# Side-chain replacements in a minibinder against the toxin RelE

The binder covers a mixed surface on the bacterial addiction module toxin RelE: a largely nonpolar loop, a cluster of basic side chains on neighbouring strands, and a second loop that leads into a helix. All structures and binding outcomes here are computed, and none comes from measurement.

Target sequence: MDYFGFTETQRFVKRAENLLGADVVSEIQLYLCKYPDDGAVIPASSGIRKLRWSASGRGKRGGARIIYYFADIAGRILLLDIYAKNEKENLAAKDLRELKNAVDFWLGEIEKSGEIR

Starting binder: MTRKEFLRLLEAAKKRLKPYGIEITYNDEPYAEEPYIDVFILREDEDGEPNVITFEFDYEPDDDEQ

Predicted complex (target, then binder):
Amino acid sequence: MDYFGFTETQRFVKRAENLLGADVVSEIQLYLCKYPDDGAVIPASSGIRKLRWSASGRGKRGGARIIYYFADIAGRILLLDIYAKNEKENLAAKDLRELKNAVDFWLGEIEKSGEIR
Amino acid sequence: MTRKEFLRLLEAAKKRLKPYGIEITYNDEPYAEEPYIDVFILREDEDGEPNVITFEFDYEPDDDEQ
Repeated sequence: MDYFGFTETQRFVKRAENLLGADVVSEIQLYLCKYPDDGAVIPASSGIRKLRWSASGRGKRGGARIIYYFADIAGRILLLDIYAKNEKENLAAKDLRELKNAVDFWLGEIEKSGEIR
Repeated sequence: MTRKEFLRLLEAAKKRLKPYGIEITYNDEPYAEEPYIDVFILREDEDGEPNVITFEFDYEPDDDEQ
């Protein structure tokens, strides 16, 4: 079993715990170690993915949507954001730029460490 | 419609709709999640900046027998 290195934004961790409770970040990480490219690539995002995540039989609130980037060559995953079902239907240009900027910065940090290129 | 029929129609729709900025993905999750369709609609605002609208549909085709 291959393991990936994970980085999570503060926004992701706080919102994941609020939406889905304790230990959910570990569950998401284990899933993405098995299926890192399972999320659909968002057009015009330079590879950022959206994955639907169901609450583990938690009742009424239903699932969440995970926004992440899989740096395949580096074997790393950046967990960018998470939101409730129907919380967000539109990724405005500002939203896309912020997500892409976070990915670009993170990739730059990885490149300087010598893990890619 | 059967799974085979659905997947054939899905591939045709992907090709026909892509020039209009519409991306469709079918997620057939192996675990407890139900299968679903993501639809992404790529648009540009007045300044030519990308904007994406998303829709999701739960959908499970019939078995491959009718």

On the target, the nonpolar loop spans A40 to A44, the basic cluster comprises K50, R52 and R65, and the loop and helix run from E89 to R97. The binder faces them mainly with three strands. Each candidate is made from and compared with the template, the best design so far.

## F to Y at position 40, E to M at position 49

With Y40 and M49, the candidate is a far poorer predicted binder. In the template, F40 on strand 2 rests against target A40, I42 and P43, while E49 on strand 3 forms a salt bridge with target R97. A hydroxyl on the nonpolar loop or the missing charge could be responsible, but the candidate cannot be placed reliably.

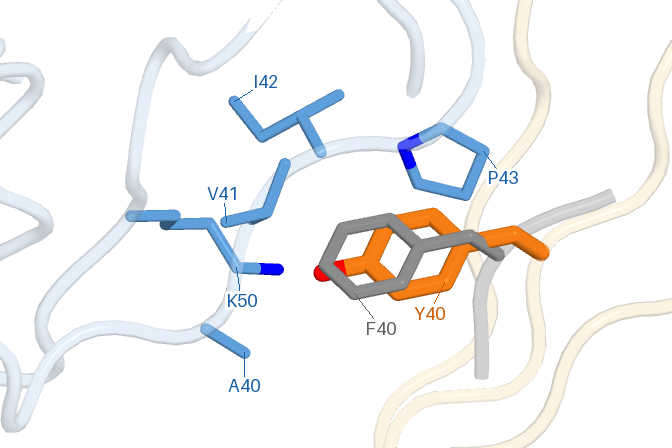
F to Y at binder position 40 beside target A40, I42 and P43, with the old side chain gray, the new one orange and target residues blue. Each close-up shows one of several predicted models, with close polar atoms joined by dashes; the discussion ignores those that don't recur across predictions.

## F to H at position 40, L to I at position 42

Predicted affinity decreases with H40 and I42 on strand 2. Histidine keeps target P43 but loses A40 and I42, and binder position 42 trades target A44 for P43. The smaller, more polar ring probably covers the loop less well, though its effect is not isolated.

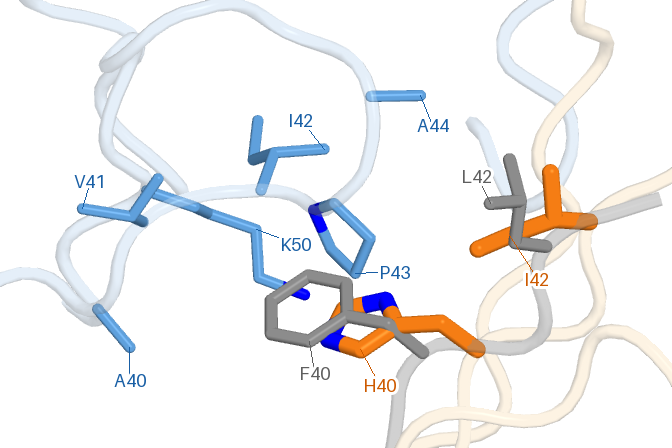
F to H at position 40 and L to I at position 42, with target A40 to A44 and K50.

## E to P at position 29, E to I at position 49

The pairing of P29 and I49 is predicted to be deleterious. Proline on strand 1 removes a like charge near target D38, but also a hydrogen bond to target Y31. Isoleucine retains contact with target A93 and loses the R97 salt bridge. The lost polar contacts may outweigh any relief from repulsion.

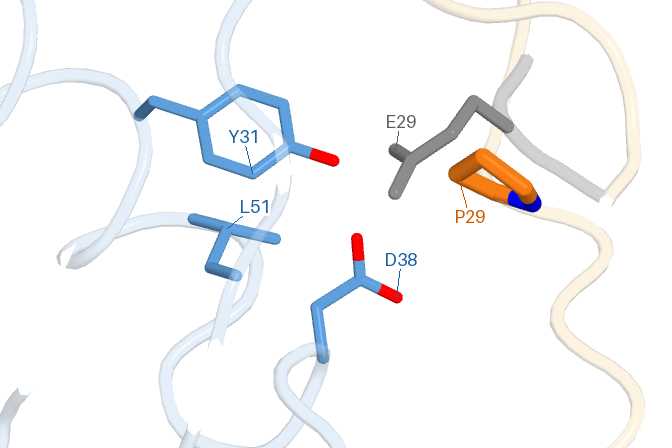
E to P at position 29, with target Y31, D38 and L51.

## N to Q at position 27, T to A at position 54

Q27 and A54 make a better predicted binder, which becomes the template. On strand 1, N27 only grazes target D38, whereas the longer glutamine hydrogen-bonds to that residue's backbone and lies against target A40. On strand 3, alanine preserves the backbone hydrogen bond to target E89. Glutamine's reach is a plausible explanation, but either replacement may contribute.

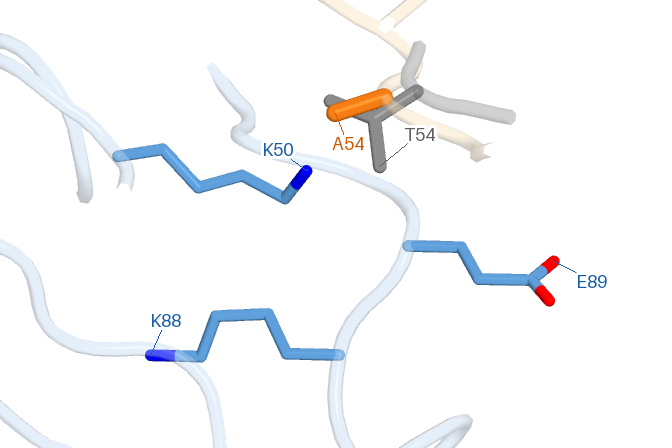
T to A at position 54, with target K50, K88 and E89.

## F to Y at position 40, D to N at position 45

With Y40 and N45, predicted affinity falls steeply. The template's F40 covers target A40 to P43, while D45 hardly reaches target A93. No dependable pose emerges, as with the earlier tyrosine candidate, which suggests that the added hydroxyl is poorly tolerated.

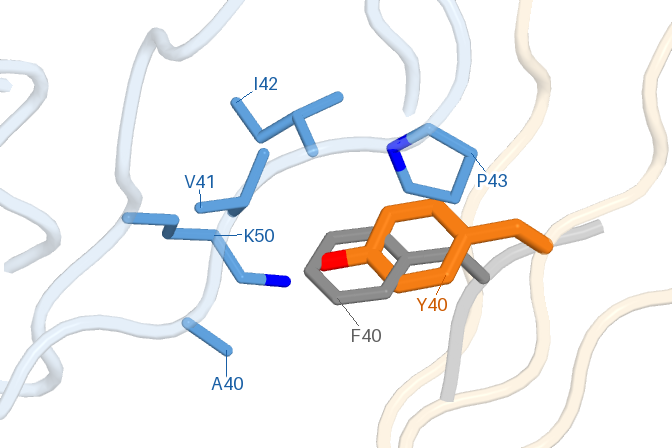
F to Y at position 40, with target A40 to P43 and K50.

## D to Y at position 38, N to H at position 51

The candidate carrying Y38 and H51 is inferior by the score. Tyrosine on strand 2 touches target A40, K50 and L51 and hydrogen-bonds to the R52 backbone, but forfeits aspartate's salt bridge to K50. Histidine on strand 3 keeps the hydrogen bond to target N90 and leans on N90 and A92. The added contact may not repay the lost charge pair.

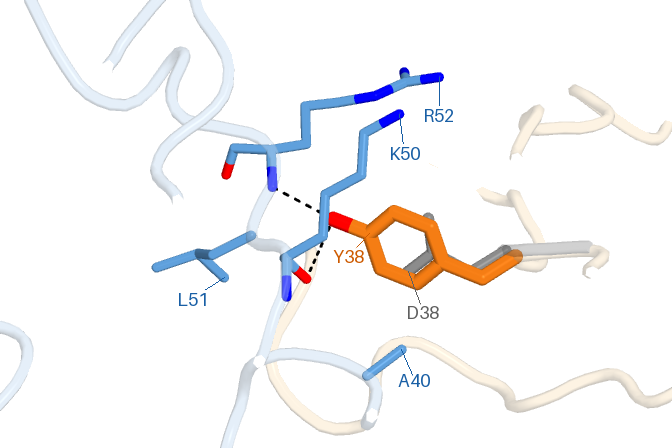
D to Y at position 38, with target A40, K50, L51 and R52.

## T to I at position 25, V to T at position 52

Together, I25 and T52 are predicted to be strongly deleterious. Isoleucine on strand 1 makes fuller contact with target P43. Threonine on strand 3 keeps the backbone bond to target L91 but loses valine's contact with P43, and binder P50 leaves target L96. Since threonine resembles valine in shape, its polarity is a likely cause.

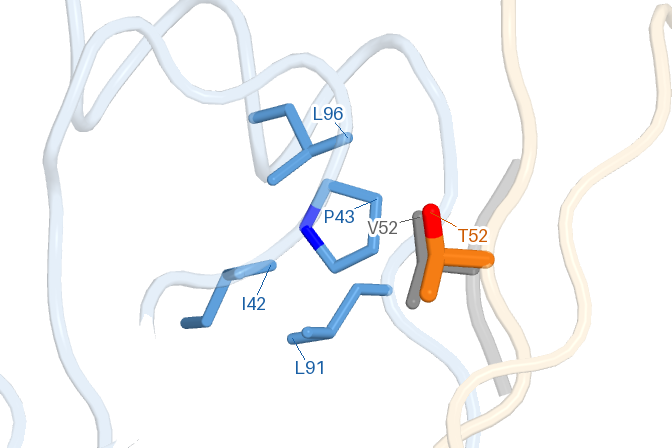
V to T at position 52, with target I42, P43, L91 and L96.

## Q to E at position 27, V to S at position 52

Predicted affinity decreases greatly with E27 and S52. The pose is too uncertain to show new contacts. Glutamate lacks the amide that can donate a hydrogen bond to the target D38 backbone, and serine removes nonpolar surface beside target P43. Either loss could matter.

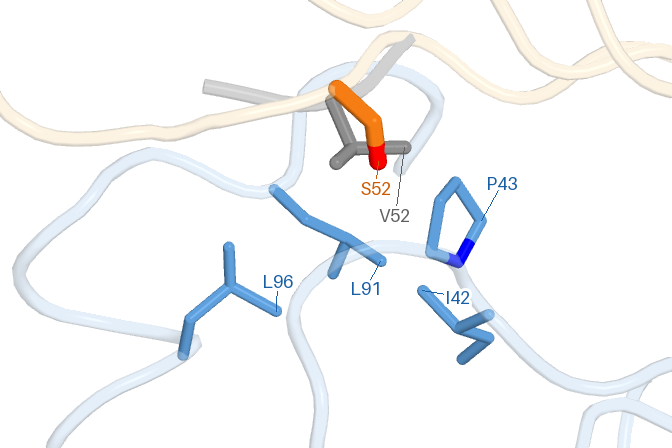
V to S at position 52, laid onto the template's pose, with target I42, P43, L91 and L96.

## L to I at position 42, D to G at position 58

I42 and G58 give a poorer predicted binder. Isoleucine meets target P43 as leucine does, but glycine on strand 3 gives up aspartate's salt bridges to target R52 and R61. That loss, perhaps with a more flexible strand, seems the likelier cost.

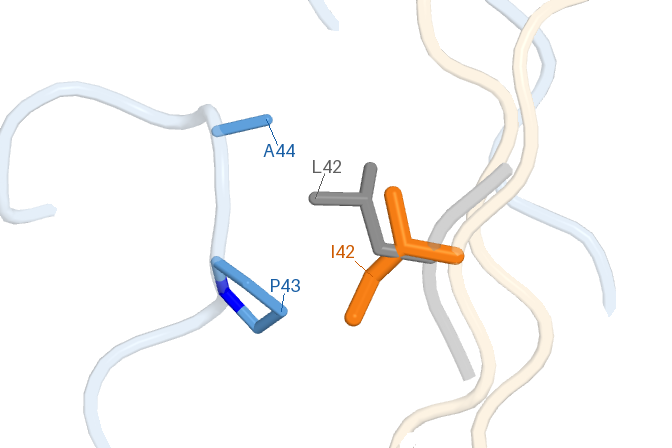
L to I at position 42, with target P43 and A44.

## Q to I at position 27, Y to D at position 36

With I27 and D36, the candidate is far inferior by the score. Isoleucine keeps target A40 but cannot bond to the target D38 backbone. On strand 2, tyrosine's packing against target R52 gives way to salt bridges with R52, R65 and K85. The binder shifts, and its D38 and F40 lose target A40, so the new charge pairs may come at the expense of fit on the nonpolar loop.

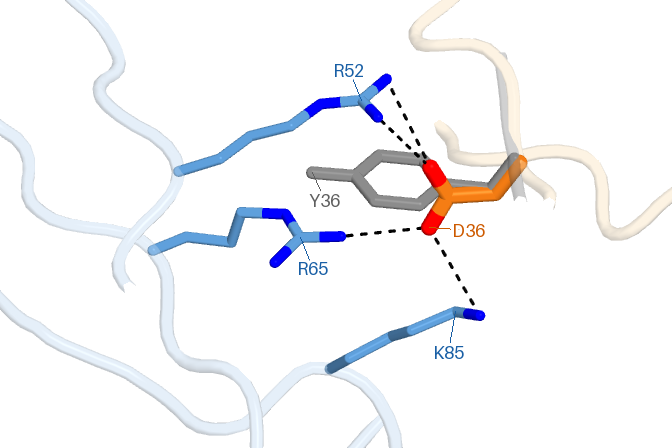
Y to D at position 36, with the old binder laid onto the new pose beside target R52, R65 and K85.

## F to L at position 40, D to E at position 58

Predicted affinity falls sharply with L40 and E58, and the binder's placement becomes uncertain. Glutamate retains the charge that pairs with target R52 and R61 in the template, whereas leucine lacks the broad ring that covers target A40 to P43. Nonpolar character alone may be insufficient at binder position 40, though the longer acid could also fit badly.

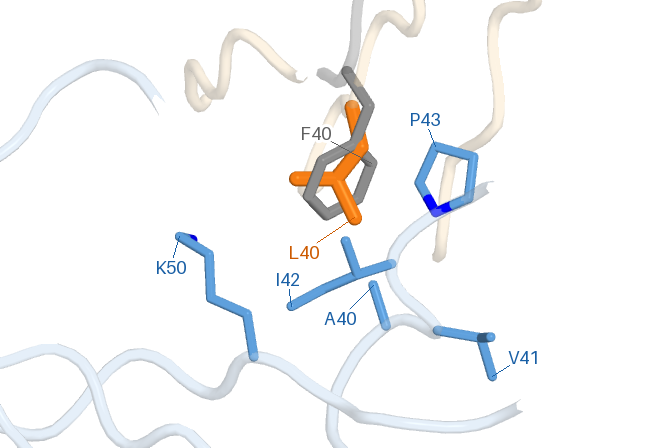
F to L at position 40, with target A40 to P43 and K50.

## Y to F at position 36, E to T at position 56

F36 with T56 yields a much poorer predicted binder. Phenylalanine still lies against target R52. On strand 3, however, E56 forms salt bridges with target K50, R52 and R65, which the short, neutral threonine scarcely reaches. Losing this network probably explains much of the drop.

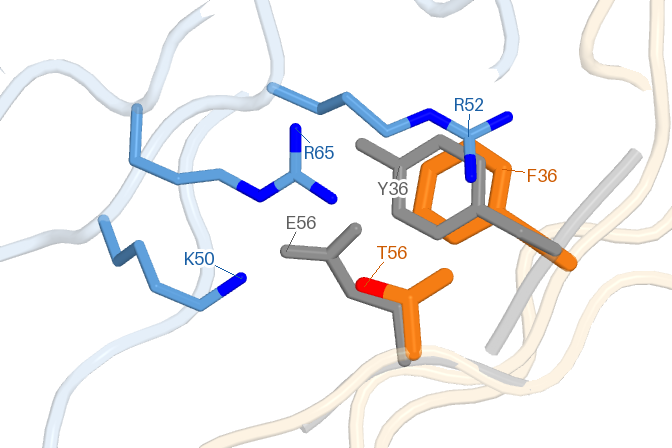
E to T at position 56 and Y to F at position 36, with target K50, R52 and R65.

## E to N at position 29, I to F at position 37

Predicted affinity increases with N29 and F37, and both enter the template. Asparagine removes the negative charge near target D38, which may ease repulsion. The earlier proline does so too, but it constrains the backbone and comes with the loss of binder E49. Position 37 on strand 2 has no persistent target contact before or after, so contacts cannot explain its share.

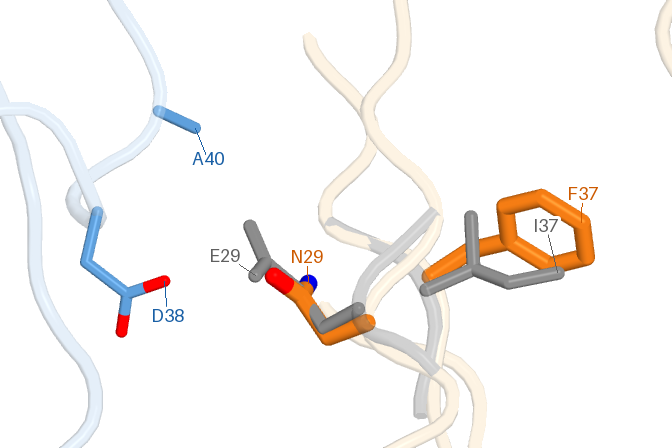
E to N at position 29 and I to F at position 37, with target D38 and A40.

## V to F at position 52, A to R at position 54

The combination of F52 and R54 is predicted to be highly deleterious, and no trustworthy pose results. In the template, these positions pair through their backbones with target L91 and E89. Bulky side chains may obstruct that close approach, and arginine also brings positive charge toward the basic cluster.

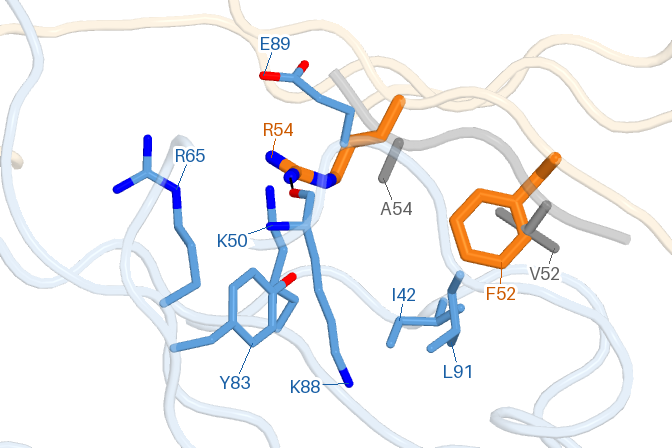
V to F at position 52 and A to R at position 54, with target residues including K50, R65, E89 and L91.

## E to D at position 49, P to G at position 50

D49 and G50 leave the candidate far inferior by the score. The shorter acid only brushes target A93 and R97. Glycine keeps the backbone bond to target A93 but loses proline's contacts with A44 and L96. Side-chain reach and rigidity may both matter at this end of strand 3.

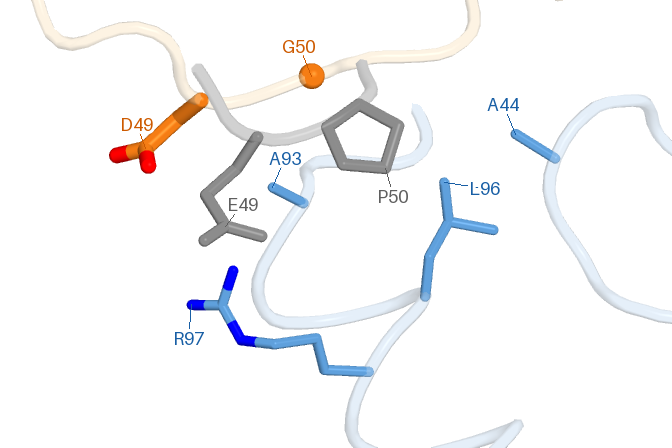
P to G at position 50 and E to D at position 49, with target A44, A93, L96 and R97.

## Y to D at position 31, E to S at position 34

With D31 and S34 in the binder's loop, predicted affinity rises, and both are carried forward. Neither side chain at position 31 holds a lasting target contact, and serine loses glutamate's salt bridge and backbone hydrogen bond to target R52. The contacts do not explain the gain.

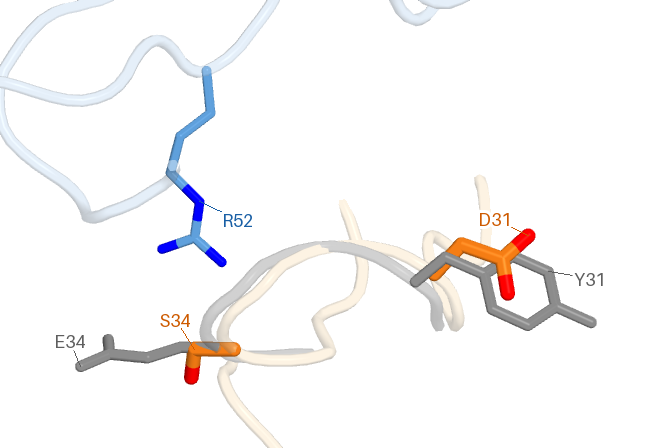
E to S at position 34 and Y to D at position 31, with target R52.

## E to K at position 49, E to M at position 56

The candidate with K49 and M56 is a far poorer predicted binder. Lysine keeps target A93 but loses the R97 salt bridge. Methionine touches target K50, R52 and R65 without pairing with their charges, and binder D38 also loses its bridge to K50. Filling the space appears to be no substitute for complementary charge.

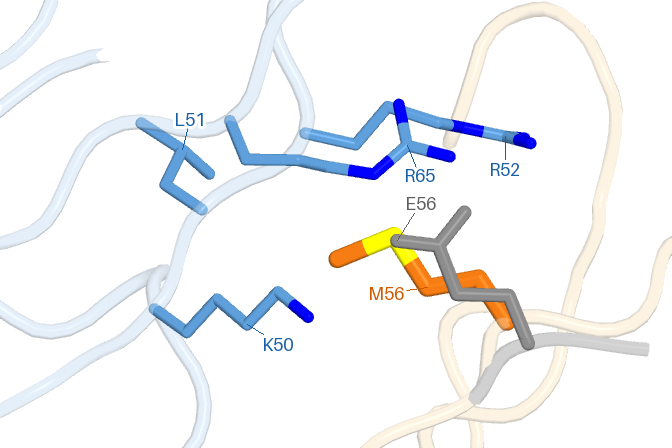
E to M at position 56, with target K50, L51, R52 and R65.

## E to F at position 33, A to E at position 54

Predicted affinity decreases with F33 and E54. Binder loop position 33 goes from grazing target S54 to no consistent contact. Binder E54 gains a salt bridge to target K50, but the backbone bond to target E89 disappears. The backbone pairing may be worth more than the added charge pair.

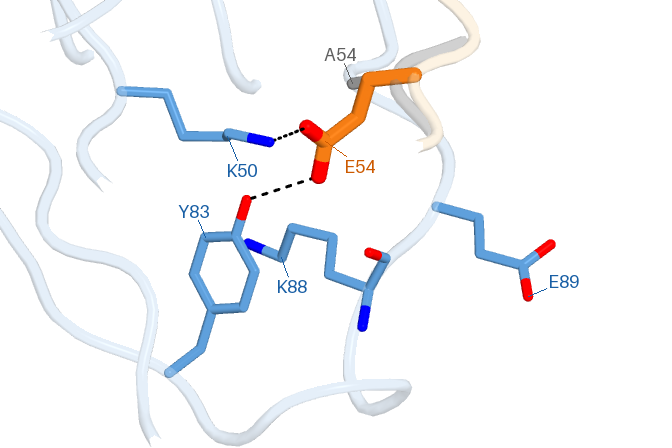
A to E at position 54, with target K50, Y83, K88 and E89.

## The final design

The best design overall is the last template: MTRKEFLRLLEAAKKRLKPYGIEITYQDNPDAESPYFDVFILREDEDGEPNVIAFEFDYEPDDDEQ

It carries N to Q at position 27, E to N at position 29, Y to D at position 31, E to S at position 34, I to F at position 37 and T to A at position 54. It is a far better predicted binder than the start, and its interface is modelled with confidence.

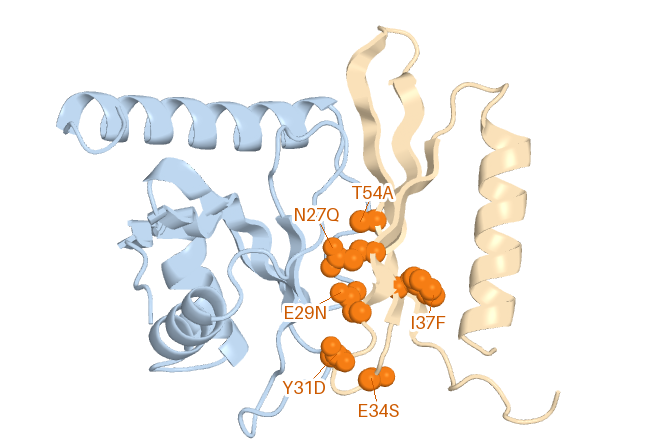
The whole final complex, with the target pale blue, the binder pale orange and side chains that differ from the start as orange spheres.

## What RelE wants from a binder

Because the replacements come in pairs, preferences at single positions are inferences. Over the target's nonpolar loop, the predictions favor phenylalanine at binder position 40, supported by L42, P50 and V52, with Q27 reaching the target backbone nearby. Against the basic cluster, they favor acids at binder positions 38, 56 and 58 and an aromatic ring at 36. Binder E49 supplies a long acid for target R97. Binder positions 50, 52 and 54 pair with the target backbone, where a small residue suits position 54, and neutral asparagine suits position 29 near target D38.

The predictions disfavor tyrosine, histidine or leucine at binder position 40, polar or bulky residues at 52, long charged residues at 54, glycine at 50, and removal of the acids at 38, 49, 56 or 58. They also caution against gaining a salt bridge at the cost of backbone pairing or close fit on the nonpolar loop.